Minibinder variants against a Ty1/copia-type reverse transcriptase domain-containing protein

The binder covers a largely hydrophobic surface, formed by a helix and neighbouring strands and bordered by charged side chains. The target is a reverse transcriptase Ty1/copia-type domain-containing protein from Ustilaginaceae, possibly just one domain of it. All structures and binding effects here are inferred by computation, not measured.

Target: MTRRRKSSVPLQDIPVPEMAASMAERKEYPQIVGKLLWLSNGTHPDISQAVGVLARYMTQPSREHYNAAQKVLQYLDHTRDIHLQYGSDKQQNFLMAHSDANWASDATAQRKSSSGSAVFVCGNLVAWKSALQRCTALSAVEAEFVAATEAAREILFFKHLFKTVGIDVSIPTIFSDNTGTIQVSKDPTQHWKLKHIDTKYHFIRDNVQDGKVKSKYINTADNLADLFTKPVGKTTLQRARQGLGLKTQHDAVDRQSPALPLREAVEGNETKQGSRPEQGSRPG

Starting binder: DDFNTALRLYIKAKETGTGESIAKFMHFPVAVFRRKHGDDYDKMNESMDEFMKKLKEEYKKLQ

Here is the predicted structure of the unmutated complex.
């Protein structure tokens, strides 16, 4: 009872504001969420969706938001031995992304859809995002198309960066689990399905047609962007952590081949993921 | 000081060529400029191009 309660997920449900936070809670909340944002953007993709929800209420949290922030801290305490690991050298789909959306699912956000994305280099996670869409999608296909456009902007930024360092990469791929979205991205005769969204969100279609990006199907169970769009249960979270490269020190050793000394010369791969400023939260 | 960290990661990526070293280098400067520019990809590209020009110049001096 006197110890932090166990939390196997960072967020079970999106908080609905019912009770006002106390003055002390309102003062503390931005400090907590500010540190959580730092973690979620740099080293902790698994809390990104939860922290994104909490950040919407930075200046006027409810009691429910304050309690949810404390539960994210409990989750981090219970998972403090889990770190983002780099250890894959996959050359297939050298630069690729997963995208996902959760259509019209958040009544606390005027039923706006949420977008999720994850970008991988050689099978290593390098960028991720969880965000509320600025537009209002009128269908699941539209919501997924907006998310895919956001992922396409990100992945082409990485392609530009590769070009800047002198590495030519093959055409990057964005994976989506919505076949309607893939068809609209590839087929000009499907343009009418996008009439209701701002033309700036046609970005992925234009880049697919220009051969700058590929759009491919991925099964919903394998879509690693799912956890960025909504709260997920323990089992789903555990699978997503594995696919994103969030592992214990023991798991990282088992996954990384010890065959090449060059990986050790790259230098303590967990140091960056496990280090951060400590202000009111445990070591990450 | 972010420049020196990015340079160290760049050197490691160039020397080893592993997916891990490349991914670490790709992640760090992007995270730095994301904090400054958010989702403004025009600003992101401009800042990254200037940053990479300086970083490559410093790398050449170490050769």
């Amino acid at each position: 009872m006197t110890r932090r309660r166990k939390s196997s997920v960072p967020l079970q449900d999106i908080p609905v504001p019912e009770m006002a936070a106390s003055m002390a809670e309102r003062k503390e909340y931005p400090q907590i969420v500010g540190k959580l944002l730092w973690l979620s953007n740099g080293t902790h993709p698994d809390i990104s969706q939860a922290v994104g929800v909490l950040a919407r209420y930075m200046t006027q949290p409810s009691r429910e938001h304050y309690n949810a922030a404390q539960k994210v801290l409990q989750y981090l305490d219970h998972t403090r031995d889990i770190h983002l690991q780099y250890g894959s050298d996959k050359q297939q789909n050298f630069l690729m992304a997963h995208s996902d959306a959760n259509w019209a699912s958040d009544a606390t956000a005027q039923r706006k859809s949420s977008s999720g994305s994850a970008v991988f280099v050689c099978g290593n996670l390098v960028a991720w995002k969880s965000a509320l869409q600025r537009c209002t999608a009128l269908s699941a296909v539209e919501a997924e198309f907006v998310a895919a456009t956001e992922a396409a902007r990100e992945i082409l930024f990485f392609k530009h960066l590769f070009k800047t360092v002198g590495i030519d990469v093959s055409i990057p791929t964005i994976f989506s689990d919505n076949t309607g979205t893939i068809q609209v991205s590839k087929d000009p005769t499907q343009h009418w399905k996008l009439k209701h969204i701002d033309t700036k969100y046609h970005f992925i279609r234009d880049n697919v047609q220009d051969g700058k990006v590929k759009s491919k199907y991925i099964n919903t169970a394998d879509n690693l962007a799912d956890l960025f769009t909504k709260p997920v249960g323990k089992t789903t979270l555990q699978r997503a952590r594995q696919g994103l490269g969030l592992k214990t020190q023991h798991d990282a050793v088992d996954r990384q081949s010890p065959a090449l000394p060059l990986r050790e010369a790259v230098e303590g791969n967990e140091t960056k993921q496990g280090s951060r400023p400590e202000q009111g939260s445990r070591p990450g | 000081d972010d420049f020196n960290t990015a340079l160290r990661l760049y050197i490691k990526a160039k020397e080893t060529g592993t997916g891990e070293s490349i991914a670490k280098f790709m992640h760090f400067p992007v995270a730095v400029f994301r904090r400054k520019h958010g989702d403004d990809y025009d600003k992101m590209n401009e800042s990254m191009d200037e940053f990479m020009k300086k970083l490559k110049e410093e790398y050449k001096k170490l050769q």

The 63-residue binder lays its second helix across the target's Tyr86, Val126, Trp128 and Phe158, while its third follows the target helix from Arg153 to Val165. Every change is to the binder, and each variant is compared with the working design, the best one so far.

1. The predicted affinity conferred by R34H, M44I and N45F falls far below the starting design's. His34 keeps a hydrogen bond to the target's Glu154 but loses arginine's salt bridge. Ile44 and Phe45 still meet the target's Phe157, Phe45 also reaches His160, and the binder shifts. The lost charge pair is a plausible cost, though the changes cannot be separated.

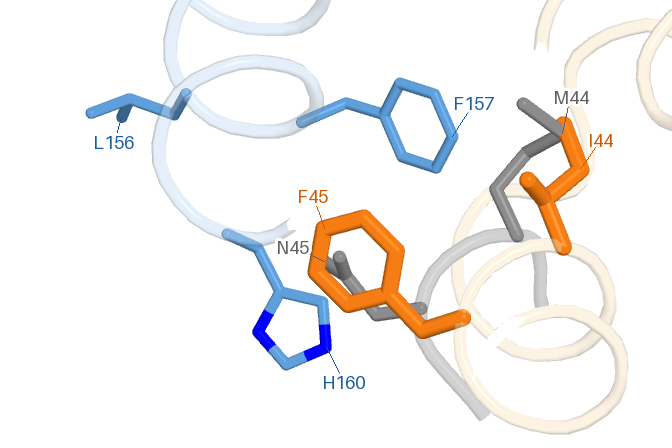
N45F and M44I beside Phe157 and His160, with old side chains gray, new ones orange and target residues blue. Dashes in these pictures mark polar contacts in a single prediction; the text counts only contacts that most of the models share.

2. With T18V, E20D and A23L, modelled binding drops sharply. Asp20 only grazes the target's Tyr86, and Leu23 keeps Tyr86 and Val121 but loses Asn124. The binder moves, breaking its Gly19 backbone hydrogen bond to the target's Asp89. Leucine may be too bulky for the space alanine occupied.

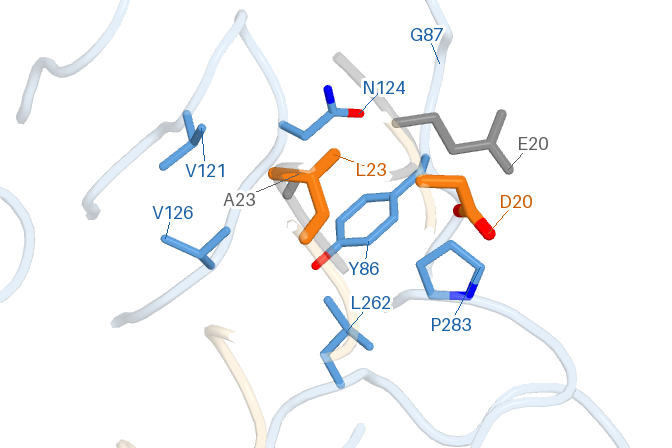
A23L and E20D near the target's Tyr86, Val121 and Asn124.

3. Y10W, T16L and M44L greatly weaken predicted binding. Trp10 still rests on the target's Val165, Leu44 stays on Phe157, and position 16 remains without a steady partner. The pose shifts, but the contacts do not explain the loss.

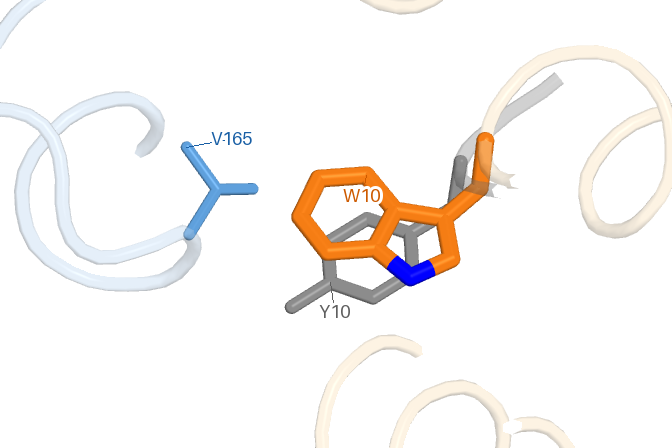
Y10W beside the target's Val165.

4. The computed affinity with F28W and R34K roughly equals the working design's, so neither is kept. Position 28 has no lasting target contact before or after. Lys34 preserves the salt bridge to the target's Glu154, suggesting that either positive side chain can serve.

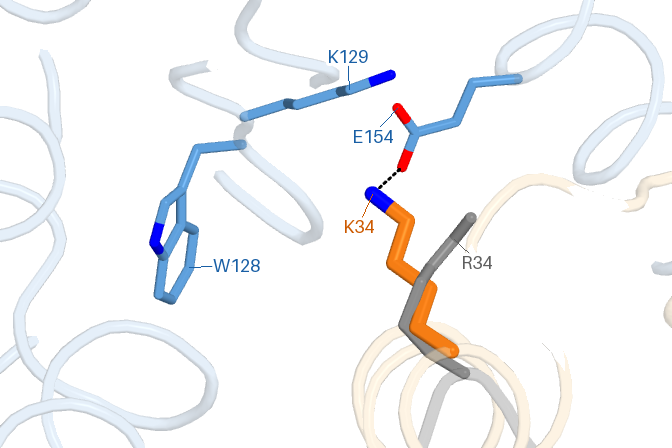
R34K with the target's Trp128, Lys129 and Glu154.

5. With H27R and M48T, predicted binding goes up, and both enter the working design. Arg27 keeps histidine's hydrogen bond to the target's Gly42 backbone and its packing against Val126 and Trp128, while trading a bond to the Val126 backbone for one to Tyr86. Arginine's reach and multiple donors plausibly suit this site. The smaller Thr48 lets go of the target's Leu161, which the binder's Pro29 picks up as the pose adjusts.

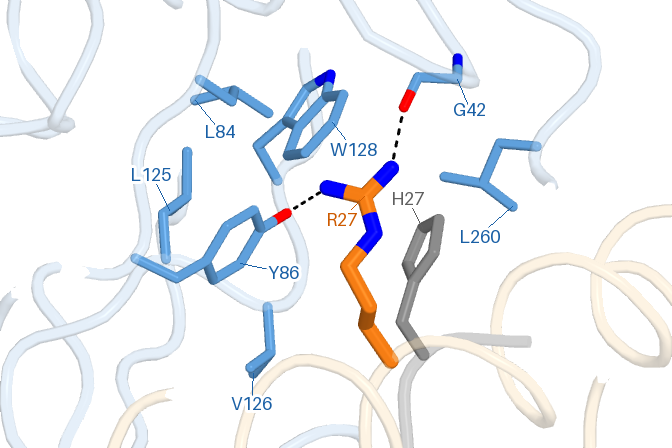
H27R among the target's Gly42, Tyr86, Val126 and Trp128.

6. G19I, F28N and R34E severely weaken modelled binding. The variant cannot be placed reliably, so any explanation rests on the old contacts. Gly19 made backbone hydrogen bonds to the target's Asp89 and Asn124, where isoleucine might crowd, and Glu34 would bring negative charge toward the target's Glu154.

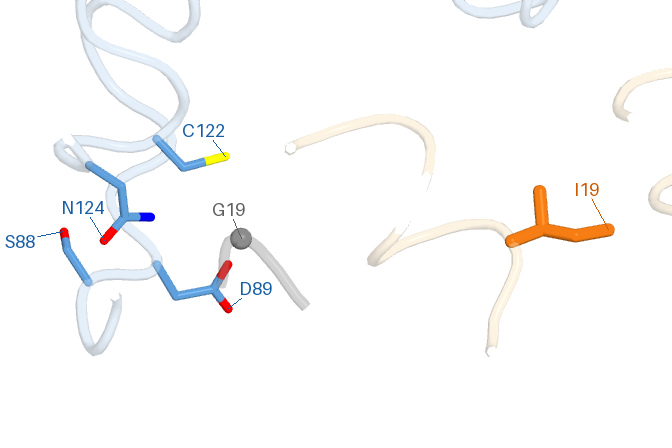
G19I, with the variant laid onto the earlier design's pose, near the target's Asp89 and Asn124.

7. The expected affinity with F28V, D39V and N45R about matches that of the working design, which stays. Val39 gives up the salt bridge to the target's Lys129, Arg45 adds a hydrogen bond to His160, and position 28 remains free. These polar contacts may be minor, or may offset each other.

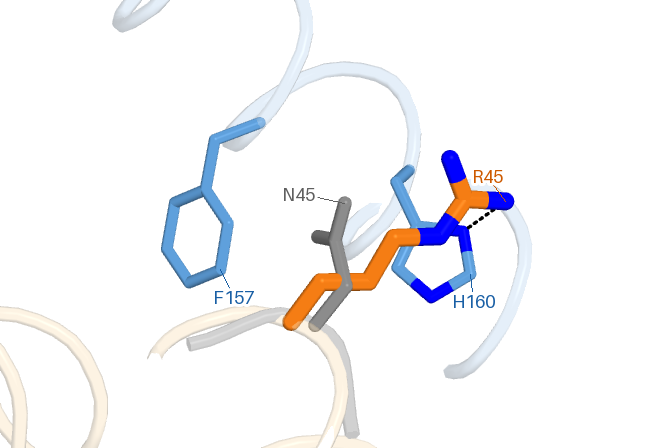
N45R beside the target's Phe157 and His160.

8. With F25Y, R27E and M52I, computed binding falls steeply. Glu27 finds a salt bridge to the target's Arg263 but loses Trp128 and the Gly42 backbone, whose carbonyl needs a donor that a carboxylate cannot supply. Tyr25 gains a hydrogen bond to the target's Thr164, while Ile52 loses Leu161. The charge reversal is the likeliest cause.

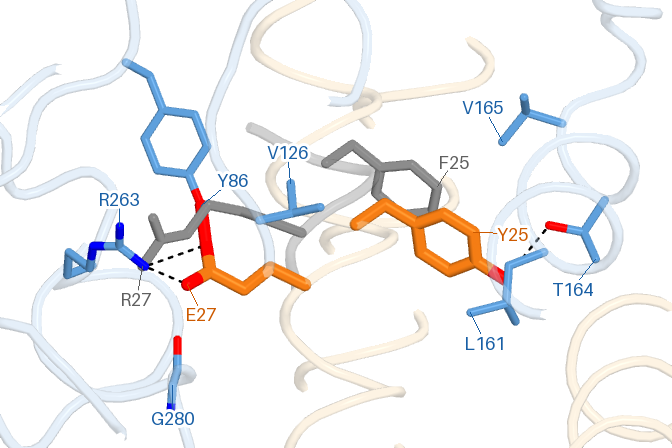
R27E and F25Y with the target's Tyr86, Val126, Thr164, Val165 and Arg263.

9. E20D and Y41F leave predicted binding essentially unchanged and are not kept. Asp20 adds contacts with the target's Gly87 and Ser88, while Phe41 keeps Arg153 but loses Glu154 and Phe157. Since E20D is tolerated here, it probably does not account for variant 2 alone.

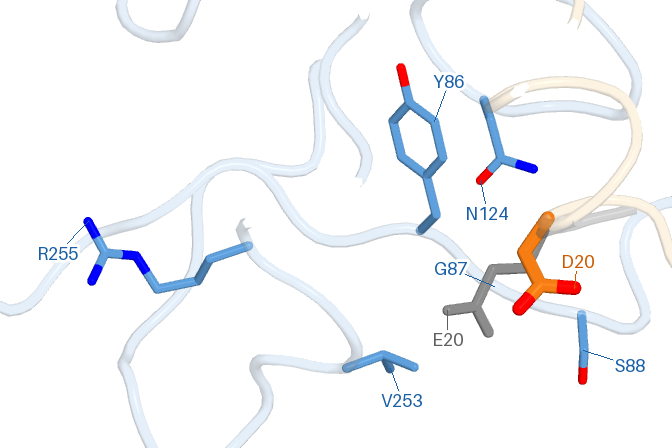
E20D beside the target's Tyr86, Gly87 and Ser88.

10. The modelled affinity conferred by K24I, A31L and M52I exceeds the working design's, and all three carry forward. Ile24 replaces lysine with a wholly nonpolar side chain against the target's Tyr86, and Leu31 brushes Asn41. Ile52 adds the target's Val165 to Leu161 and Thr164, while the binder's Asp49 and Lys56 gain contacts with that same helix end. Closer hydrophobic packing may explain the gain, and M52I alone seems unlikely to have caused variant 8's loss.

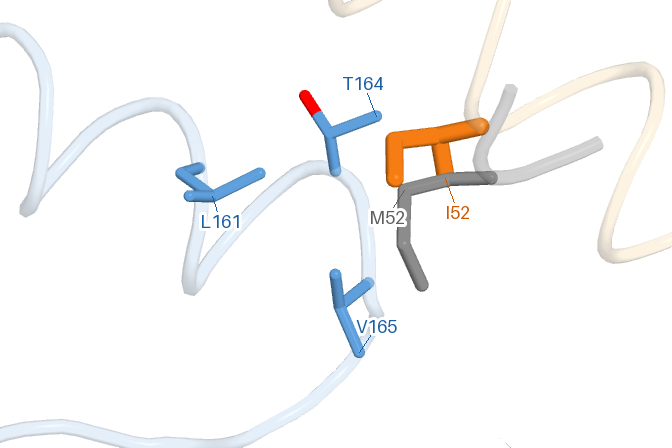
M52I against the target's Leu161, Thr164 and Val165.

11. With Y41F, D49N and I52M, predicted binding goes down. Phe41 loses the target's Phe157, Asn49 loses the hydrogen bond to Thr164, and both Met52 and the binder's Lys56 lose packing against Val165. As Y41F was tolerated earlier, loosening at the end of the target helix is the likelier reason.

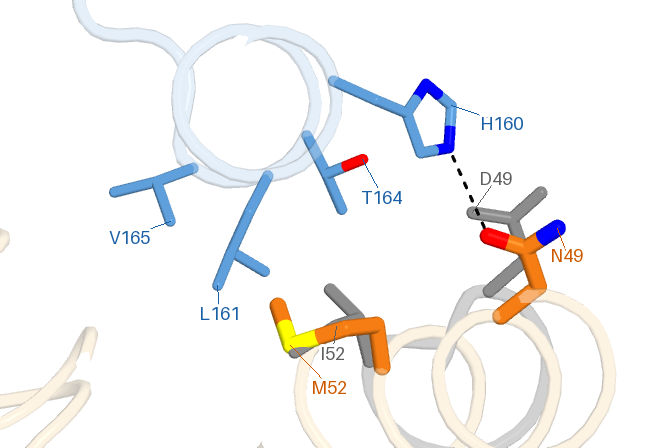
I52M and D49N near the target's His160, Leu161, Thr164 and Val165.

12. M26F, P29M and V30F strengthen computed binding and join the working design. Phe26 retains the target's Phe158, Leu161 and Phe162 and adds Val121; Phe30 retains Phe157 and Phe158 and adds Ala127. Met29 only skims the target's Leu161. The rings plausibly fill the space between target helix and strands more fully, although removing a helical proline could also help.

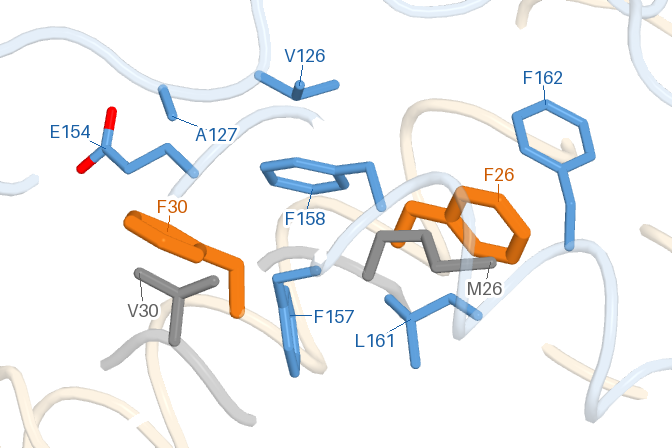
M26F and V30F among the target's Ala127, Phe157, Phe158, Leu161 and Phe162.

13. The predicted affinity with G17N, E20Y and F30Y is about level with the working design's, and none is adopted. Asn17 loses the backbone hydrogen bond to the target's Gln92, and Tyr20 keeps only Tyr86. Tyr30 preserves the ring's packing and adds a hydrogen bond to the target's Glu154, so either aromatic seems to fit.

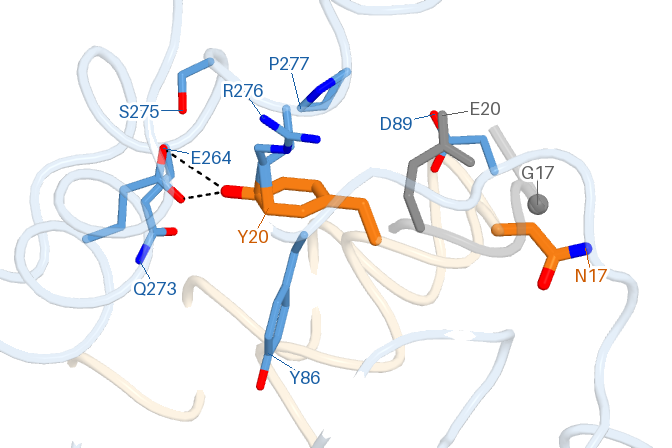
E20Y and G17N near the target's Tyr86 and Asp89.

14. With E20L, A23I and L31N, expected binding drops a long way. Leu20 keeps only the target's Tyr86, Ile23 loses Val121, and Asn31 gives up Leu262. The binder shifts, pulling its Ile22 off the target's Phe162 and its Ile24 off Tyr86. As in variant 2, bulk at position 23 may be displacing the helix.

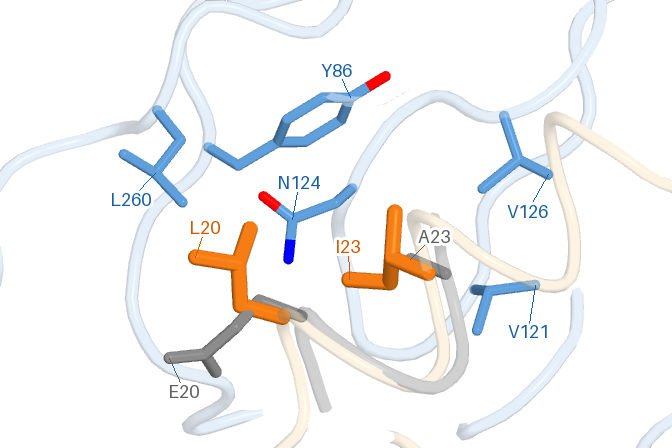
E20L and A23I, with the old binder laid onto the new pose, near the target's Tyr86, Val121 and Asn124.

15. K12A, I22L and D49S leave modelled binding much as it was and are set aside. Ala12 loses only a faint contact with the target's Gln256, and Leu22 meets Phe162 and Ile167 as isoleucine did. Ser49 keeps the hydrogen bond to the target's His160, so the lost one to Thr164 appears dispensable.

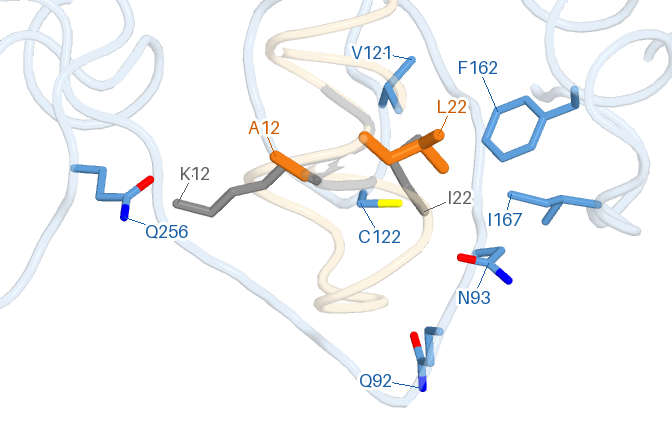
I22L and K12A with the target's Phe162, Ile167 and Gln256.

16. The computed affinity with F28Y, R35I and Y41W is comparable to that of the working design, which stands. Tyr28 keeps the target's Pro261 but not Ala265, and Ile35 loses the hydrogen bond to the Ala265 backbone. Trp41 covers the target's Arg153, Glu154 and Phe157 as tyrosine did, suggesting room for different rings.

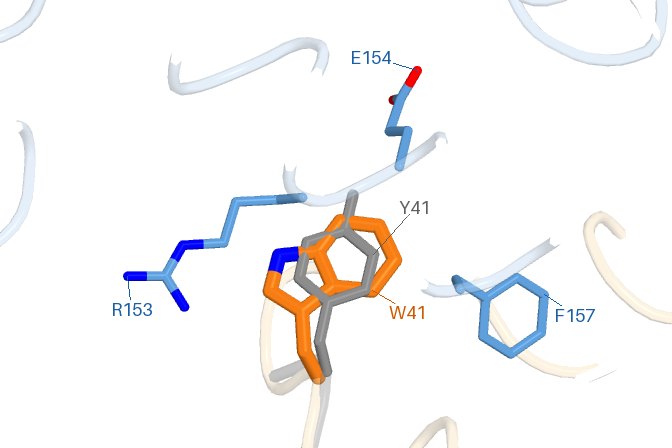
Y41W against the target's Arg153, Glu154 and Phe157.

17. With A23I, R27K and D39E, predicted binding declines sharply. Glu39 keeps the salt bridge to the target's Lys129. Lys27 bonds to the target's Gly42 backbone and Tyr86 but loses Asn41, Val126 and Leu262. Ile23 retains alanine's partners, yet the binder shifts and its Ile24 again leaves Tyr86. Crowding at 23, the loss of arginine, or both could be responsible.

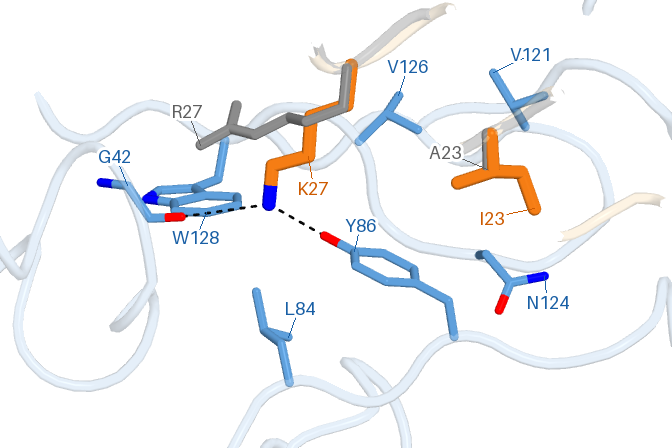
R27K and A23I, with the old binder laid onto the new pose, near the target's Gly42, Tyr86, Val126 and Trp128.

The best design is variant 12, carrying K24I, M26F, H27R, P29M, V30F, A31L, M48T and M52I. It is predicted to bind far more strongly than the start, with a confidently modelled interface.

Final binder: DDFNTALRLYIKAKETGTGESIAIFFRFMFLVFRRKHGDDYDKMNESTDEFIKKLKEEYKKLQ

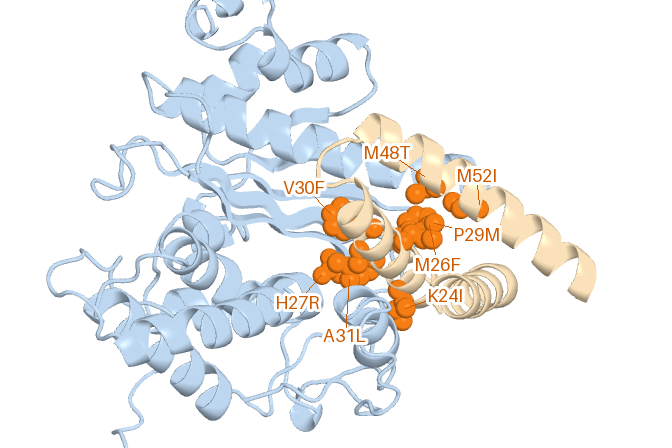
The final complex, target pale blue and binder pale orange, with side chains that differ from the start as orange spheres.

For this target, the predictions favor a second helix with aromatic rings at binder positions 26 and 30, against the target's Phe157, Phe158, Leu161 and Phe162. Beside them they favor arginine at 27, donating hydrogen bonds to the target backbone, and alanine at 23, close to the target's Tyr86, Val121 and Asn124. Aliphatic side chains suit binder positions 22, 24 and 31. On the third helix, the preferred arrangement has tyrosine or tryptophan at 41 and isoleucine at 52, against the target's Thr164 and Val165. Binder positions 20 and 28 appear more forgiving.

The predictions argue against enlarging the binder's Ala23 or Gly19, replacing Arg27 with glutamate or lysine, removing the positive charge at 34, or putting a branched side chain in place of Met44. Each was tried only alongside other changes, so these preferences remain inferences.